Scientist: The target is the hemerythrin HHE cation-binding protein from Acidiferrobacter: MSSFLAAQHRELDQLMEDADNACGTPQGAAAFARFREAMEHHLEIEERVLFPEFAQRTGPGGPLVVMRQEHDAIRGLLASGQDGQGAACRALFDTMTVLVSQHHLKEENVLYPMSDTLLADCAEGLLAAMREATVVHE

The starting nanobody, numbered sequentially along its chain, is: EVQLVESGGGLVQPGGSLTLSCAASGFNLGTVAMAWYRQAPGKKRELVAGVNTDGGTDYMDSVKGRFTISRDNAKNSVYLQMNSLRAEDTAVYYCAAEFSGDESPFYWGQGTLVTVSS

Predicted starting complex, target first:
């Protein structure tokens, strides 16, 4: 599971960099839209497939409290975006880059390794569900 | 069920020593940073010591040289050796699991009371 989700993080990192570099260009709106759609879909996969099973095994609280808060913050930044326009675009990506990079590190260093251990008995089913959700979006 | 359970607190005279233990159940300590926090009466909870997954440690200034944090992943436990105790060390001590590098605890123990009094 961690390898699949970390690979999605690498794709998101590239889309984020592309959108940041396209700020203020004719391609900015399209680059931002690609990043926003991919990020929102990644967050949804985690929230619909991973987080419910994790919460069943660990009880209320734990790292998911922080992850959900950071998902809300990311969505807030995505919603405030101006489709790749002007100086506001660069300021948005300065904040977005810090938040997303720290969020990905917390997931890759803590949440995903815990999930590999705690959810080992259902890992194949969860991975299949995540792949199915990814293909449908594409 | 995920739990962190502290033990080893008690009453000790100034200059004395205690060892606090924290046993984790329901998850593997090896994948998380671990820390000890303390809360004195009427004060905010503060970080005392931390240990990363690679064994790197960090301490608040007032306890450096007196306290030693360690982890034993085989026993799924973390420890705080407290030497040369002072009255200002009196507090409830909490074990926490956290994200490395930003003091973001996501699991807490119930706490163990340490009283340093003559």
């Amino acid at each position: 599971m961690s390898s699949f989700l970390a690979a999605q993080h690498r794709e998101l990192d590239q889309l984020m960099e592309d959108a940041d570099n396209a700020c203020g260009t004719p391609q900015g709106a399209a680059a931002f839209a690609r990043f926003r759609e991919a990020m929102e879909h990644h967050l949804e996969i985690e929230e619909r497939v991973l987080f419910p099973e994790f919460a069943q095994r660990t009880g209320p609280g734990g790292p998911l409290v922080v992850m959900r808060q950071e998902h809300d913050a990311i969505r807030g930044l995505l919603a405030s975006g101006q489709d790749g326009q002007g100086a506001a675009c660069r300021a948005l990506f300065d904040t977005m880059t810090v938040l997303v990079s720290q969020h990905h590190l917390k997931e890759e260093n803590v949440l995903y390794p815990m999930s590999d251990t705690l959810l080992a008995d259902c890992a194949e089913g969860l991975l299949a569900a995540m792949r199915e959700a990814t293909v449908v979006h594409e | 069920e995920v739990q962190l359970v502290e033990s080893g607190g008690g009453l000790v005279q100034p200059g004395g020593s205690l060892t606090l233990s924290c046993a984790a159940s329901g998850f593997n300590l090896g994948t998380v940073a671990m820390a000890w926090y303390r809360q004195a009466p009427g004060k905010k909870r503060e970080l005392v010591a931390g240990v990363n997954t690679d064994g790197g440690t960090d301490y608040m200034d007032s306890v450096k040289g007196r306290f030693t944090i360690s982890r034993d992943n085989a026993k799924n436990s973390v420890y705080l050796q407290m030497n040369s105790l002072r009255a200002e060390d009196t507090a409830v001590y909490y074990c926490a699991a956290e994200f490395s590098g930003d003091e973001s605890p996501f699991y807490w123990g119930q706490g163990t009371l340490v009283t340093v009094s003559s």

All structures and outcomes here come from a prediction model, and real binding may differ.

In the first round, is Y107F in the binder likely to harm binding?

Colleague: No, it is likely neutral, and the starting design remains the baseline. Either ring at this CDR3 position rests against target G62, P63 and M114, which suggests that the tyrosine hydroxyl adds little.

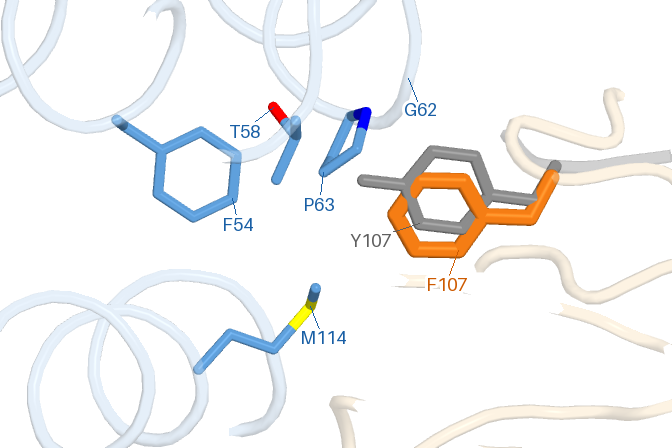
Binder Y107F is shown near target G62, P63 and M114, with the old side chain gray, the new one orange and target residues blue. In every panel, a dashed line is a polar contact in that particular model; the text follows the consensus of the predictions, so the two can differ.

Scientist: Will N28L+T31F+N52S let the binder engage the target more strongly?

Colleague: No, less strongly by prediction, so the baseline stands. Beforehand, N28 in CDR1 and N52 in CDR2 have no stable contact, while T31 in CDR1 grazes target N109, V110 and M114. The variant cannot be placed reliably. A bulkier, greasier CDR1 may fit poorly, but no single substitution can be blamed.

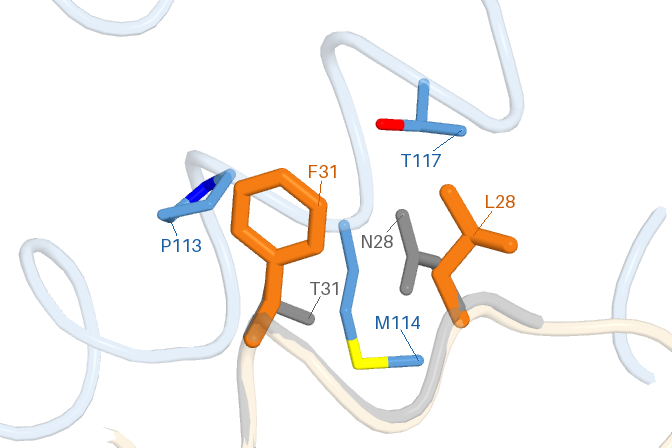
Binder T31F and N28L are overlaid on the baseline pose beside target P113, M114 and T117.

Scientist: Is the nanobody a worse binder than the baseline after F106D?

Colleague: Yes, it is predicted to bind far worse. F106 in CDR3 lies against target G62, P63 and V110, and with aspartate there is no dependable pose. That nonpolar patch probably offers nothing to repay the cost of stripping water from a carboxylate. F106 stays.

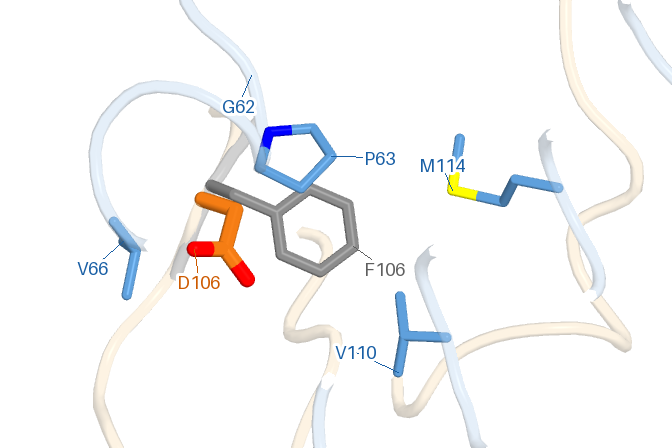
Binder F106D is overlaid on the baseline pose near target G62, P63 and V110.

Scientist: How would F99K change the binder's engagement with the target?

Colleague: It greatly weakens predicted engagement and is dropped. F99 in CDR3 nestles among target P63, V66, M67, K106 and V110, whereas the lysine variant has no clear placement. Lysine would bring a positive charge into largely hydrophobic surroundings, beside the target's own K106, and both are plausible penalties.

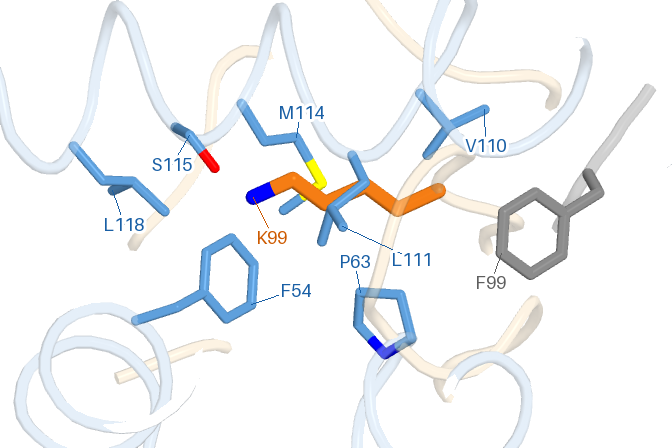
Binder F99K is superimposed on the baseline pose near target P63, V110, L111 and M114.

Scientist: Is N52S+G101L+Y107L likely to be harmful to binding?

Colleague: No, it is likely beneficial, and all three substitutions enter the baseline. Binder positions 52 in CDR2 and 101 in CDR3 make no lasting contact before or after, and L107 gives up the tyrosine's packing against target G62, P63 and M114.

The pose also moves. Binder F27 loses its packing against target M114, and the salt bridge to target K106 passes from binder D102 to E103, which also comes near the like charge of target E70. The new arrangement may suit the surface better, but the contacts do not show why, or which substitution is responsible.

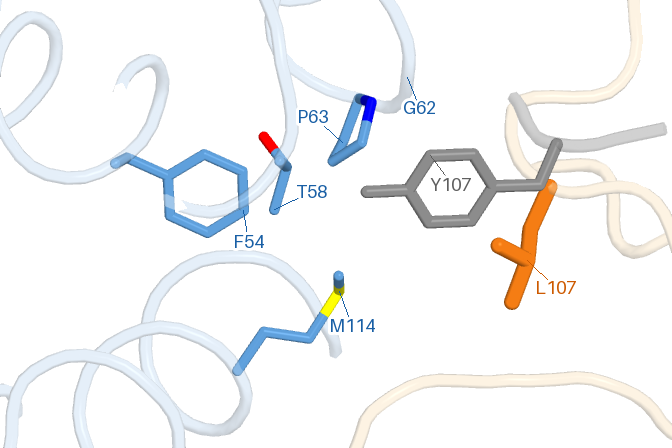
Binder Y107L is shown with target F54, T58, G62, P63 and M114.

Scientist: Will V32F let this new baseline engage more strongly?

Colleague: No, it is expected to engage far less strongly, so valine stays. V32 in CDR1 only brushes target V110, and the phenylalanine variant finds no convincing pose. A light contact need not mean spare room, and the ring may be too large here.

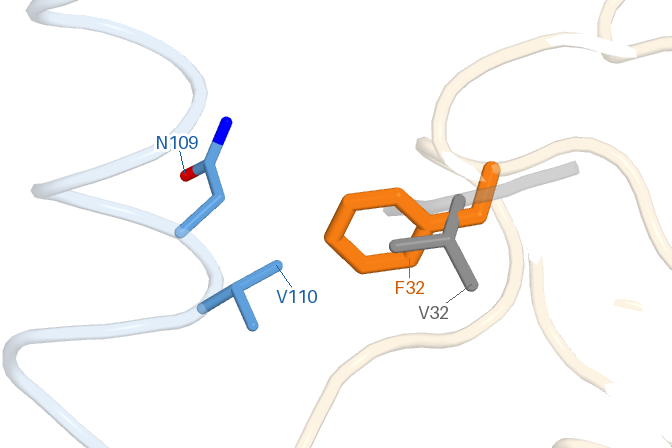
Binder V32F is shown beside target N109 and V110.

Scientist: Does F27N+F99L+E103L make a worse binder than the baseline?

Colleague: Yes, a far worse one in the prediction, and the set is discarded. In the baseline, F27 in CDR1 skims target M114, binder F99 occupies its hydrophobic patch, and binder E103 pairs with target K106 while lying near target E70. The variant's position is uncertain. Removing two rings and a salt bridge could account for the loss, though this round cannot separate their effects.

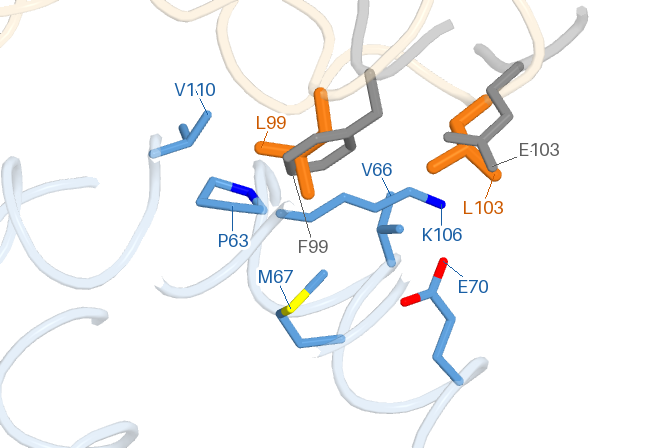
Binder F99L and E103L are shown with target P63, V66, M67, E70, K106 and V110.

Scientist: How would F106D change engagement now that the pose has moved?

Colleague: It again weakens modelled engagement severely and is not kept. Binder F106 still covers target G62, P63 and V110, and aspartate again leaves no trustworthy pose. The preference for a nonpolar side chain seems to hold in both arrangements.

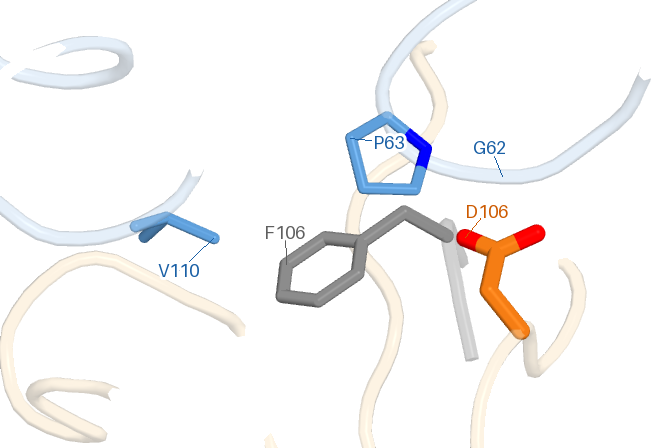
Binder F106D is shown against target G62, P63 and V110.

Scientist: Is T31H likely to harm binding?

Colleague: No, it likely helps, and H31 joins the baseline. Both threonine and histidine at this CDR1 position lean on target N109. The flat, polar imidazole may fit that amide better, but the contact partner is unchanged, so this is only an inference.

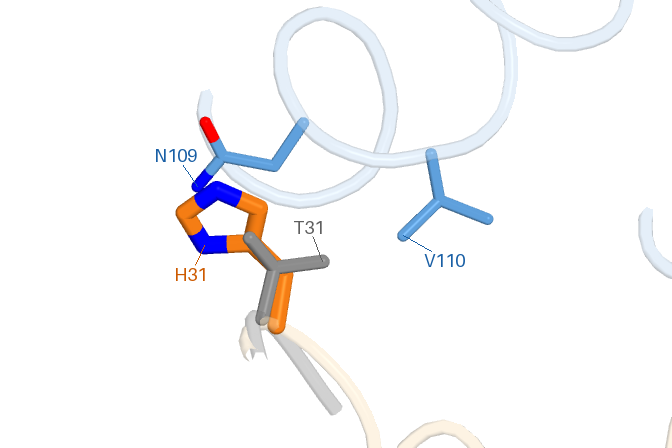
Binder T31H is shown next to target N109 and V110.

Scientist: Will F99V give stronger engagement?

Colleague: No, predicted engagement is much weaker, and F99 stays. The ring reaches target P63, V66, M67, K106 and V110, while the valine variant cannot be positioned with confidence. Valine is hydrophobic but short and branched, so being nonpolar is apparently not enough.

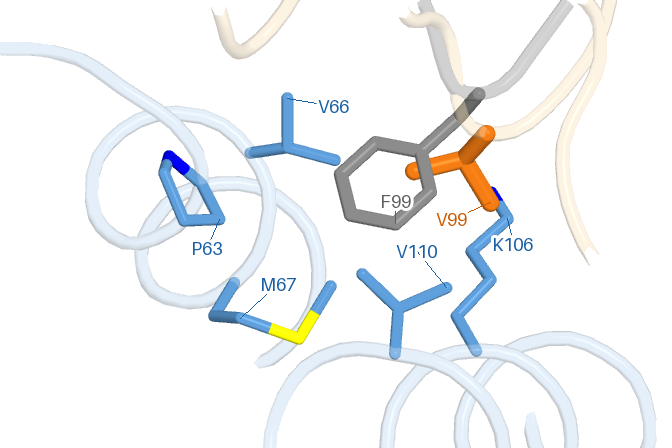
Binder F99V is shown among target P63, V66, M67, K106 and V110.

Scientist: Is the binder worse than the baseline after L29F?

Colleague: No, it is predicted to bind far better and becomes the baseline. Neither leucine nor phenylalanine at this CDR1 position holds a contact with the target, but the neighbours gain some. Binder G26 forms a backbone-to-backbone hydrogen bond with target M114. Binder N28 forms one with target N109, along with a further hydrogen bond to that residue. The ring may support the loop from within, presenting its backbone to the target.

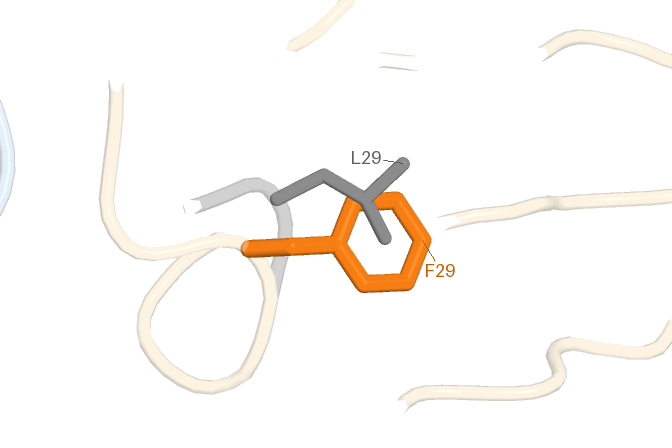
Binder L29F is shown with no target residue close enough to be drawn.

Scientist: How would N28H+F99Y+F106L change engagement?

Colleague: It weakens computed engagement, so the baseline holds. Binder H28 preserves the hydrogen bonds and packing with target N109 and adds contact with target P113, but the pose changes. Binder Y99 leaves most of the phenylalanine's patch for target Q102, L105 and K106. Binder L106 meets target V66, K106 and V110, where F106 covers G62, P63, V110 and M114.

Elsewhere, binder Q3 picks up target M114 and binder L107 picks up target P63 and V110, while framework V2 loses target M114, T117 and L118. The new contacts seem not to repay those lost, although no substitution is isolated as the cause.

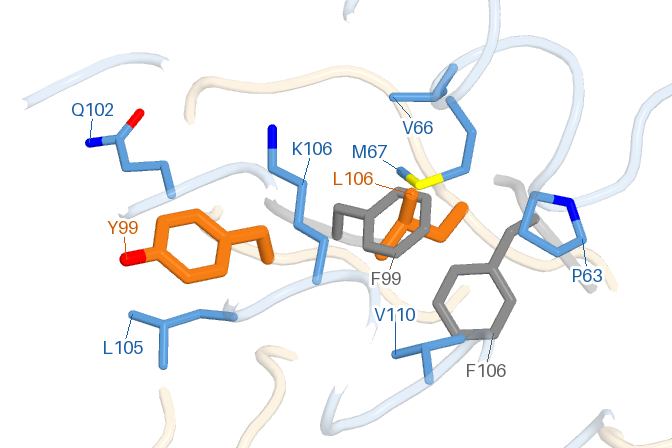
Binder F106L and F99Y are shown with target P63, V66, M67, Q102, L105, K106 and V110.

Scientist: Is F99Q likely to be harmful?

Colleague: Yes, likely very harmful, and it is set aside. The ring's packing around target V66, M67 and V110 gives way to an unresolved pose. Glutamine is uncharged and fairly long, but its polar amide is probably a poor substitute for a broad hydrophobic face.

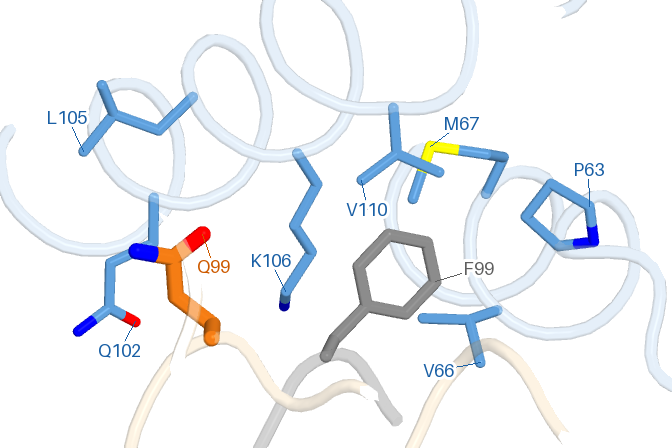
Binder F99Q is shown near target P63, V66, M67, K106 and V110.

Scientist: Will F99L on its own let the binder engage more strongly?

Colleague: No, far less strongly in the model, so phenylalanine remains. Leucine still touches target P63, V66, K106 and V110 but no longer reaches M67. Together with the other replacements here, this suggests that the site depends on phenylalanine's reach and flat shape as well as its hydrophobicity.

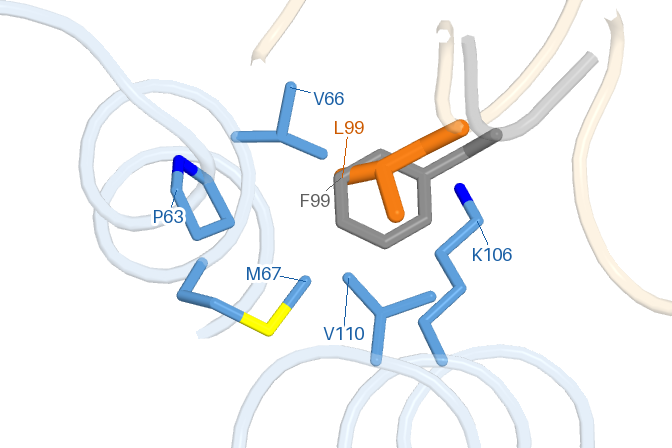
Binder F99L is shown among target P63, V66, M67, K106 and V110.

Scientist: Does G26S leave the binder worse than the baseline?

Colleague: Yes, it is expected to bind worse, and glycine stays. Serine at this CDR1 position keeps the backbone hydrogen bond to target M114 and adds a hydrogen bond and packing with target T117. Those contacts do not explain the loss. Perhaps the loop favors a backbone geometry that glycine adopts more easily.

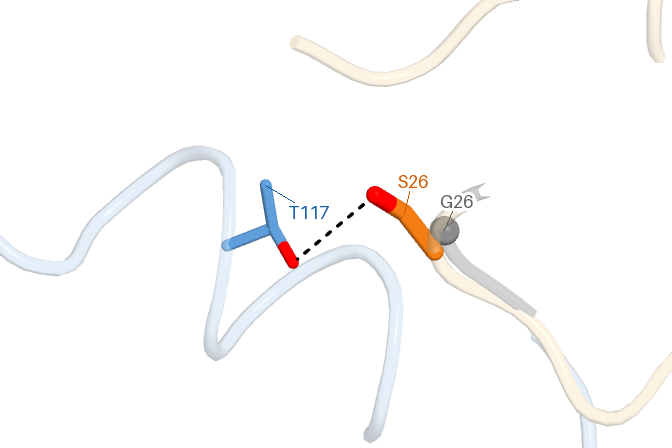
Binder G26S is shown beside target T117.

Scientist: Which design ranks best overall?

Colleague: The one carrying L29F+T31H+N52S+G101L+Y107L. It is predicted to bind far better than the start, with a confidently modelled interface. Its sequence is: EVQLVESGGGLVQPGGSLTLSCAASGFNFGHVAMAWYRQAPGKKRELVAGVSTDGGTDYMDSVKGRFTISRDNAKNSVYLQMNSLRAEDTAVYYCAAEFSLDESPFLWGQGTLVTVSS

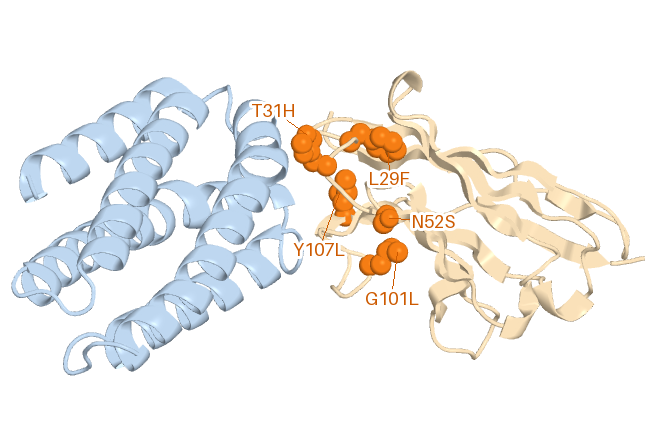
The whole final complex is shown with the target pale blue, the binder pale orange and the side chains that differ from the start as orange spheres.

Scientist: What does this target want from a binder?

Colleague: The predictions favor two phenylalanines in CDR3: F99 against target P63, V66, M67, K106 and V110, and F106 against target G62, P63, V110 and M114. Around them, the binder's acidic E103 pairs with target K106, and its small hydrophobic V2 rests on target M114, T117 and L118, though neither is varied alone.

In CDR1, they favor glycine at 26 and phenylalanine at 29, with G26 and N28 hydrogen bonding to the target backbone at M114 and N109, and histidine at 31 against target N109.

They argue against charged, polar or smaller side chains at binder position 99, aspartate at 106, a bulky ring at 32, and serine at 26 despite its extra contacts.